The target is an Ig-like domain-containing protein from Acipenseroidei.

Target sequence: MSDFIYLFIYLFIHLGLPCQADIPVDGILNGAVILPPCVIDGVPKRITWSILNNDTYIATIISGSTKVDLRTEFKDRLDLNASNGSLKIKNLQRKDGMNYKVNIISSTKQCNEVVNLQIIERVQIQKIPESGECQFTLKCLVPNHSHFNYVWNRADDPSVRGSTLEVDIRLKKKQSFTCVASNNVTTSTATVTEHCSNTANVDWK

Starting binder: MSEEERKAMGYYGKIRAKRMRKQIDIGVKLLKREGVSKEEALEFLKSLLKEFKERGESKESIAKVEMRIERVKQ

Predicted complex (target, then binder):
Amino acid sequence: MSDFIYLFIYLFIHLGLPCQADIPVDGILNGAVILPPCVIDGVPKRITWSILNNDTYIATIISGSTKVDLRTEFKDRLDLNASNGSLKIKNLQRKDGMNYKVNIISSTKQCNEVVNLQIIERVQIQKIPESGECQFTLKCLVPNHSHFNYVWNRADDPSVRGSTLEVDIRLKKKQSFTCVASNNVTTSTATVTEHCSNTANVDWK
Amino acid sequence: MSEEERKAMGYYGKIRAKRMRKQIDIGVKLLKREGVSKEEALEFLKSLLKEFKERGESKESIAKVEMRIERVKQ
Repeated sequence: MSDFIYLFIYLFIHLGLPCQADIPVDGILNGAVILPPCVIDGVPKRITWSILNNDTYIATIISGSTKVDLRTEFKDRLDLNASNGSLKIKNLQRKDGMNYKVNIISSTKQCNEVVNLQIIERVQIQKIPESGECQFTLKCLVPNHSHFNYVWNRADDPSVRGSTLEVDIRLKKKQSFTCVASNNVTTSTATVTEHCSNTANVDWK
Repeated sequence: MSEEERKAMGYYGKIRAKRMRKQIDIGVKLLKREGVSKEEALEFLKSLLKEFKERGESKESIAKVEMRIERVKQ
């Protein structure tokens, strides 16, 4: 066996993971997303998140000091987990869609991860036009994406799982509906307020 | 750790395991193409397994390397 081929295969299997392994992440515009840390033994002693290619730090833990307001464009939008190095970005903006790098050091070991964040369109609510004025259907969706879970929340009524909500507000006159779209890593909400001018229905029993 | 963070870390663990399996499969194919002996291929996989355990790779990733080792022994 050629020593060169042996070394190449060893490096490809053992050390080649970063080159193939940008982690693709979708984050919903105006929502939040959790970015993955790299995995390392032991408690992290130093964590740095940066914008790839210009090495601009956006969040750090260095010598026990957490800094998450290093850049004004991220002010008050970052949560950095000291236990594992994950980074949450809140109130996502289109310009957040870029590549990020995390570096984590514990004792003498070090790891890196590159994250490709893509910003996808915000949650939308559709009112089905064939419904009545006080009885109608709402549909919640993230455009062009089918792998989301949806939950509808309403004051004084139980939550409803699913993209579609059947609504009857003849008794309430006005009600707000919040759809929460989520997957394992990103979440966002949309709210619509509907009203009905009709009075309460008469019970015919 | 919040439930939201726990779900994200679990999901990312699965992505890393899938990525690792692809890398292992490519590496095994390259070893076979270059005519590396079964014994040499097993040495590579065992070394990879040792490194994964030392780096704290997920139990799922470790199990996939272990399964590949057993397949190569056959």

Every structure and outcome here is computed; none has been measured.

What happens when the binder's Glu4 goes to Arg, Leu31 to Met and Phe44 to Arg? The candidate ranks lower, with no reliable binding mode. Glu4 had paired with the target's Lys88, while Leu31 and Phe44 lay against its Ile9, Tyr6 and Tyr10. Arginine may suit neither a neighboring lysine nor that greasy patch.

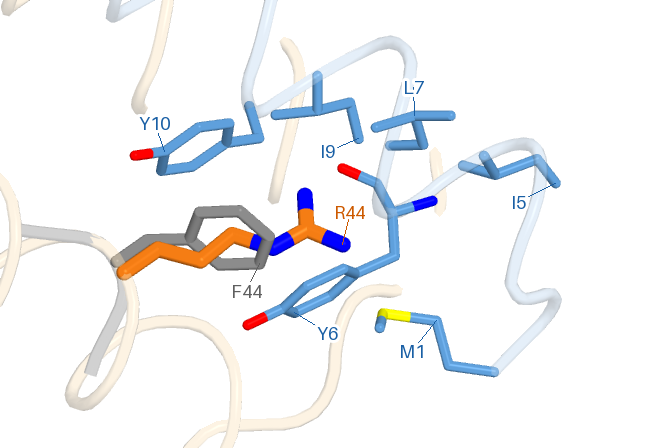
Phe44 to Arg, overlaid on the earlier pose near target Tyr6 and Tyr10, with the old side chain gray, the new orange and the target blue. The close-ups each come from a single predicted structure, whose polar contacts are dashed; the text counts only contacts that most of the models share.

How about Leu30 to Asp, Glu51 to Ile and Glu54 to Val? The modelled interface deteriorates, leaving the binder's placement uncertain. Leu30 had covered the target's Ile9 and Phe12, where a charge is probably costly, although the second-helix changes could also contribute.

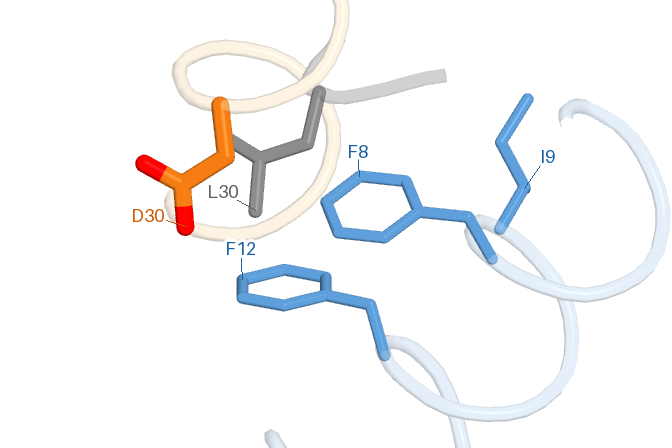
Leu30 to Asp, with target Phe8, Ile9 and Phe12.

What follows from Ile26 to Leu, Leu30 to Val and Arg55 to Glu? The set is predicted to be harmless but brings no gain, so the start stays. Position 26 leaves the target's Phe12, Val30 moves to its Phe8, and position 55 loses a marginal contact. This stretch seems to tolerate some hydrophobic reshuffling.

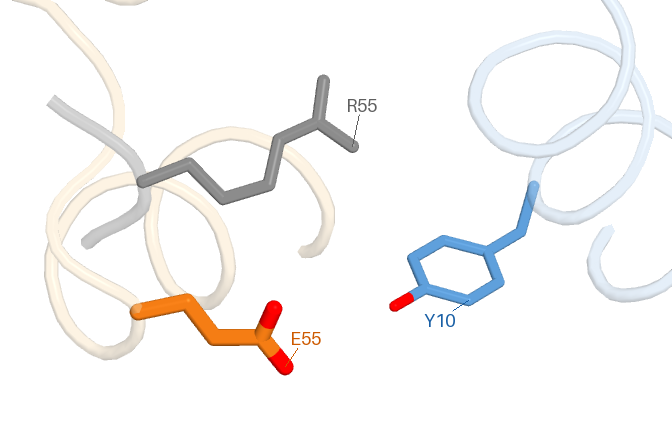
Arg55 to Glu near target Tyr10, with the old binder overlaid on the new pose.

Where do Arg16 to Pro, Gln23 to Gly and Ile26 to Val lead? They are predicted to destabilize the complex severely, and no dependable pose emerges. Arg16 had hydrogen-bonded to the backbone of the target's Pro37. Proline cannot do that, and both it and glycine may disrupt the binder's first helix.

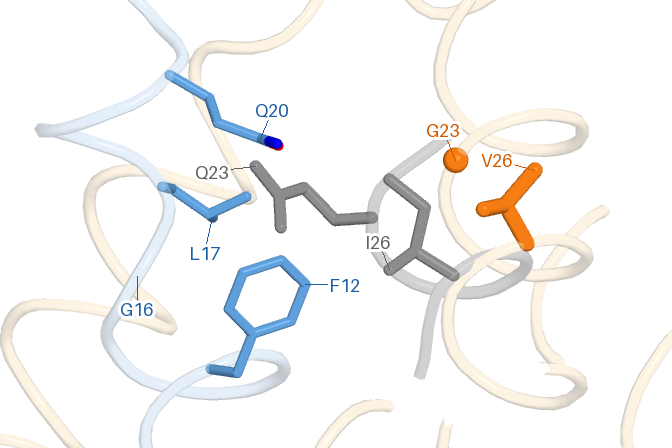
Gln23 to Gly and Ile26 to Val, overlaid on the earlier pose near target Phe12 and Gln20.

What of Met1 to Ser, Phe44 to Met and Glu51 to Lys? The ranking holds about level, and the start is retained. The binder shifts: position 44 leaves the target's Tyr6 and Tyr10, while Glu5 gains hydrogen bonds to the target's Asn84 and Ser86, perhaps in compensation.

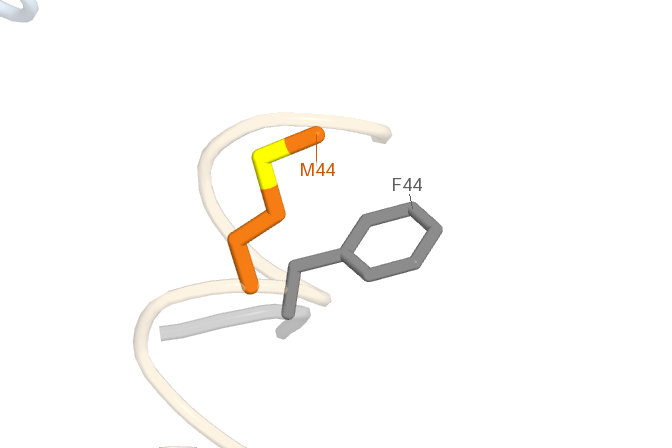
Phe44 to Met, with the old binder overlaid on the new pose and no target residue close enough to draw.

How does a candidate with Met1 to Glu, Glu4 to Arg and Glu5 to Gly fare? It ranks far lower and cannot be placed reliably. The replaced glutamates had supplied a salt bridge to the target's Lys88 and a hydrogen bond to its Asn81, links that arginine and glycine probably cannot reproduce.

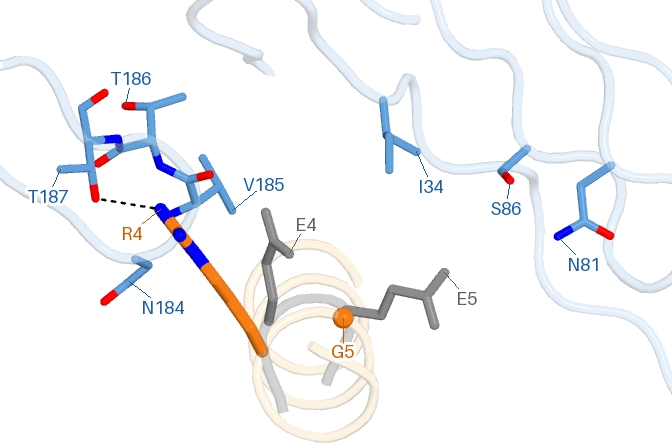
Glu4 to Arg and Glu5 to Gly, with target Ile34, Asn81 and Ser86.

Suppose Glu4 goes to Tyr, Leu30 to Tyr and Leu31 to Arg? The modelled interaction gets much weaker, with no settled pose. Both leucines had touched the target's Ile9, so added bulk or charge on that hydrophobic helix is a plausible cause.

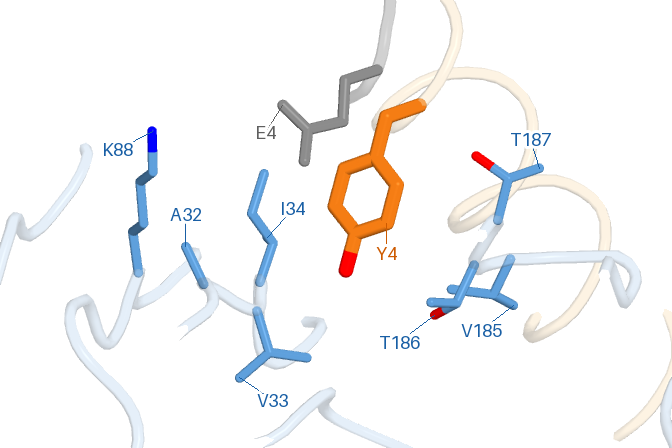
Glu4 to Tyr, with target Ile34, Lys88 and Val185.

What do Glu4 to Tyr, Gln23 to Asn and Leu30 to Met do? Together they are predicted to be very harmful, again leaving the pose unresolved. Tyr4 recurs and may fit poorly where Glu4 met the target's Ile34 and Lys88, but it is never tested alone.

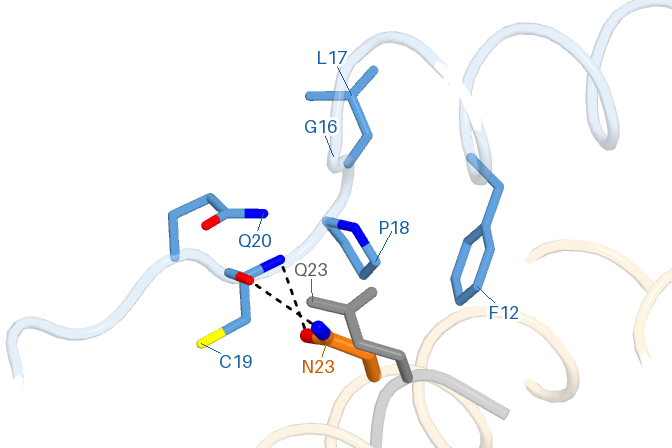
Gln23 to Asn, with target Phe12, Pro18 and Gln20.

What comes of Lys7 to Arg, Glu60 to Ile and Ser61 to Asn? The modelled interface improves, making this the best design so far. Position 7 still only grazes the target's Asn184, and the third-helix changes make no consistent contact. The binder's Ala8 now meets the target's Val185, but the contacts explain little.

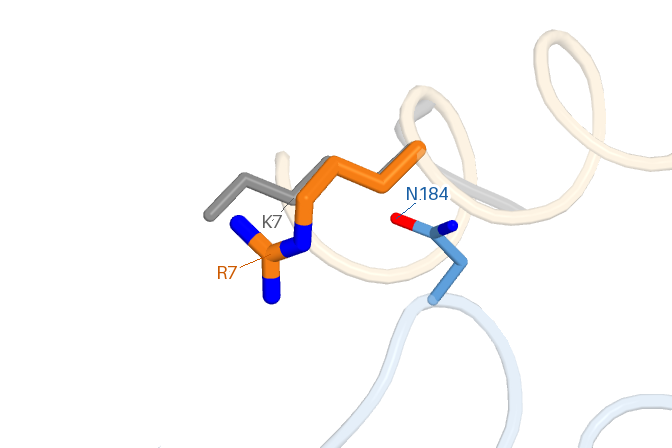
Lys7 to Arg, with target Asn184.

On that background, what about Glu4 to Leu, Val36 to Ile and Lys64 to Phe? They are predicted to stabilize the complex and are carried forward. Leu4 gives up the salt bridge but keeps the target's Ile34 and adds its Val185, Thr186 and Thr187, suggesting that nonpolar packing serves well here. The binder's Arg7 gains a hydrogen bond to the backbone of the target's Asn183. Ile36 only skims the target, and Phe64 has no steady contact.

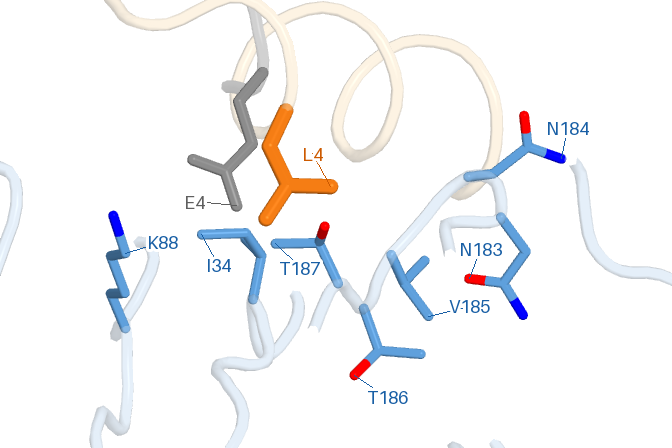
Glu4 to Leu, with target Ile34, Lys88 and Val185 to Thr187.

How do Ala17 to Lys, Gln23 to Trp and Ala63 to Glu compare? The candidate ranks far lower. Trp23 rests on the target's Phe12 and Leu17, losing glutamine's hydrogen bond to the backbone of its Pro18, and the binder's Arg19 loses its salt bridge to the target's Glu113. Neither new charge steadily touches the target, so any effect of theirs may be indirect.

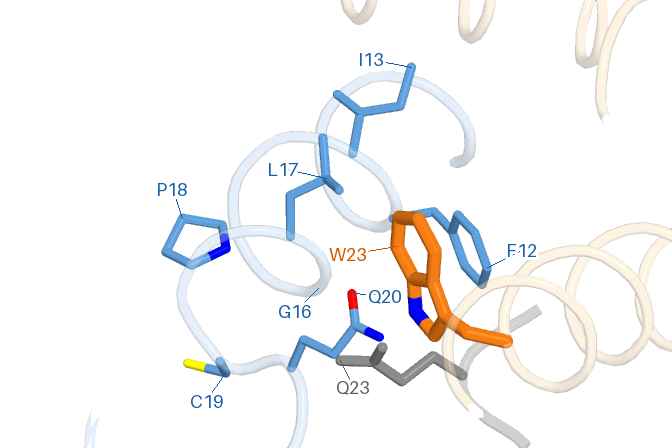
Gln23 to Trp, with target Phe12, Leu17 and Pro18.

And Gln23 to Trp with Gly27 to Leu and Arg68 to Phe? The modelled interaction gets much stronger, and this becomes the best design so far. In a shifted pose, Trp23 covers the target's Phe12 and Pro18, Leu27 joins it on Phe12, and Phe68 brushes the target's Ile9 and Ile13. The binder's Arg16 and Met20 reach the target's Cys19, and the third helix is now engaged. Arg19 again loses its salt bridge, so neither that loss nor tryptophan alone explains the previous result.

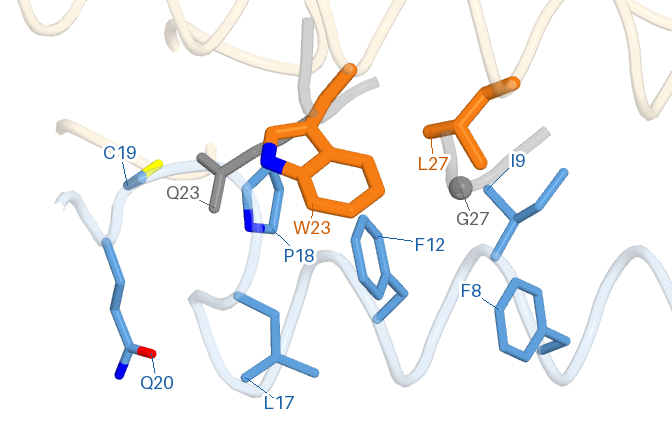
Gln23 to Trp and Gly27 to Leu, with target Phe12 and Pro18.

What is the effect of Ala8 to Ser, Glu34 to Ile and Val65 to Asn? They are predicted to be roughly neutral and are not kept. Ser8, still small, preserves alanine's contacts with the target's Ile34, Asn184 and Val185. Position 34 stays on the target's Ile5, while Asn65 largely withdraws from its Ile13.

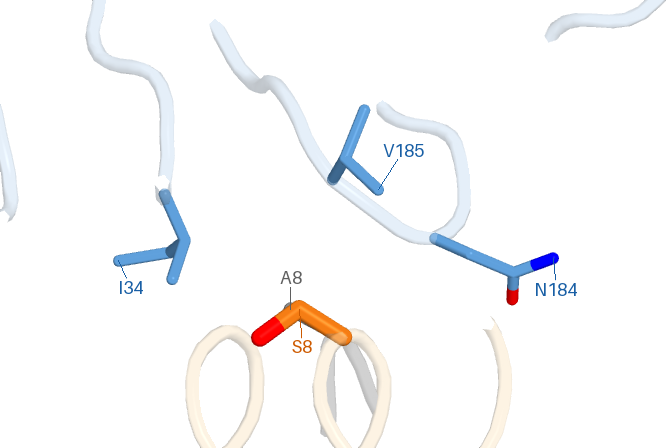
Ala8 to Ser, with target Ile34, Asn184 and Val185.

What if Arg7 goes to Lys, Asn61 to Ser and Val65 to Leu? The changes are predicted to be harmful. Lys7 loses the hydrogen bond to the backbone of the target's Asn183. Ser61 still bonds to the backbone of its Ile13 but no longer to His14, whereas Leu65 maintains valine's packing. The shorter hydrogen-bond donors seem the likelier cause.

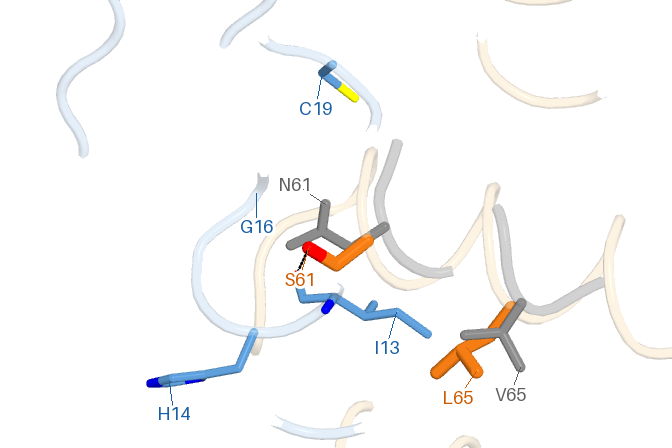
Asn61 to Ser and Val65 to Leu, with target Ile13 and His14.

Where do Tyr11 to Arg, Trp23 to Ala and Glu51 to Tyr leave the design? The modelled interface deteriorates sharply. Arg11 abandons the target's Asn184 and Val185, Ala23 no longer reaches its Phe12, and the binder's Leu4 loses much of its packing. Tyr51 settles on the target's Tyr10, apparently too little to offset the lost rings.

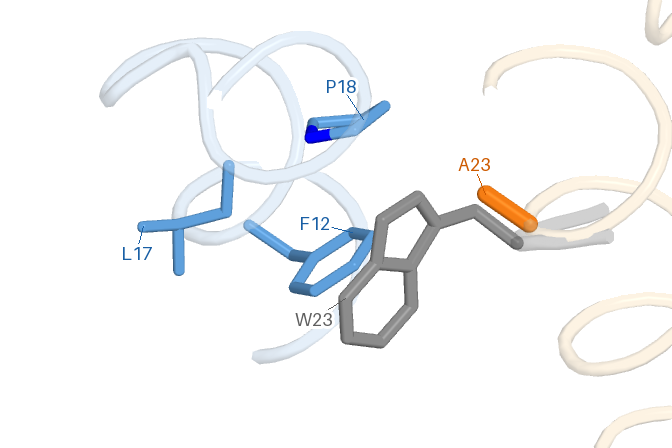
Trp23 to Ala, with target Phe12, Leu17 and Pro18.

What results from Arg16 to Pro, Met20 to Leu and Ile60 to Thr? They are predicted to destabilize the complex greatly, with no trustworthy pose. All three original residues touched the target's Cys19, and Arg16 also bonded to its Pro37 and Glu113. Proline would remove those bonds and probably bend the helix.

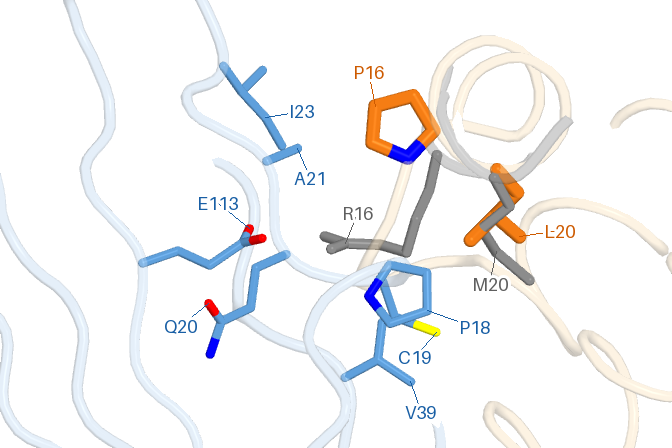
Arg16 to Pro and Met20 to Leu, overlaid on the earlier pose near target Cys19, Val39 and Glu113.

How do Phe44 to Glu, Arg55 to Gln and Phe64 to Ile turn out? The candidate ranks much lower. Glu44 moves from the target's Tyr6 and Ile9 to its Ser2 and Ile5, Gln55 loses the hydrogen bond to its Tyr10, and Ile64 keeps its Ile13 but not Pro18. Thinner coverage of this hydrophobic surface is a likely reason.

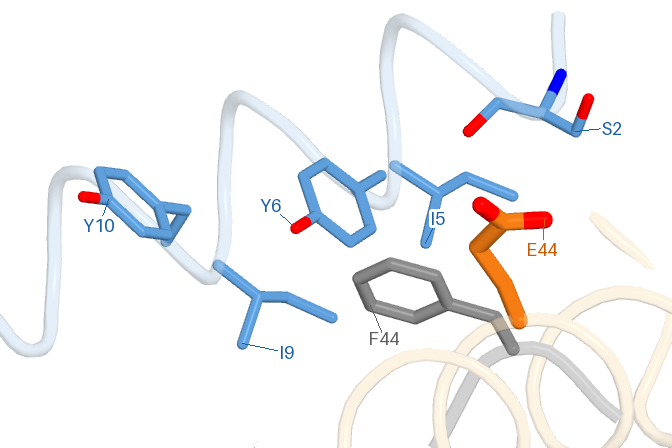
Phe44 to Glu, with target Ile5, Tyr6 and Ile9.

The best design overall is the candidate that added Trp23, Leu27 and Phe68, retaining Leu4, Arg7, Ile36, Ile60, Asn61 and Phe64. It ranks far above the start, with a confidently predicted interface.

Final binder: MSELERRAMGYYGKIRAKRMRKWIDILVKLLKREGISKEEALEFLKSLLKEFKERGESKINIAFVEMFIERVKQ

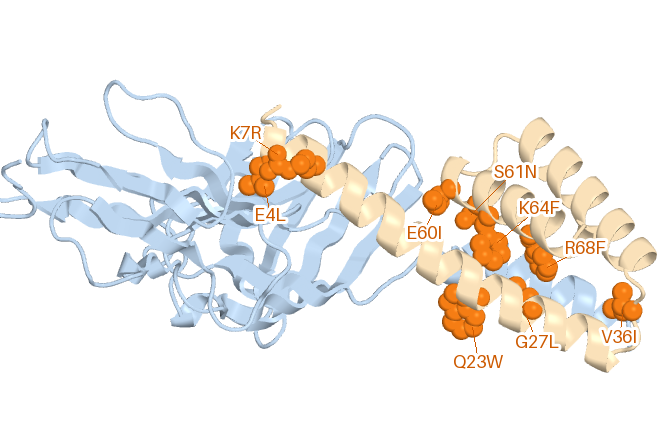
The final complex, target pale blue and binder pale orange, with side chains that differ from the start as orange spheres.

The predictions favor a binder that covers two regions. Around the target's Ile34 and Val185, they favor leucine at binder position 4, a small residue at 8 and aromatic rings at 11 and 12. Along the target's hydrophobic stretch from Ile5 to Cys19, they favor aromatics at binder positions 23, 44, 52 and 64, with aliphatic side chains at 27, 30, 31 and 60. The binder's Arg7, Arg16 and Asn61 add hydrogen bonds to the target's backbone, and Arg55 reaches its Tyr10.

The models disfavor proline at binder position 16, charges at 11, 30, 31 or 44, arginine or tyrosine at 4, and trimming the rings at 23 or 64. Because every change came with others, these preferences remain inferences.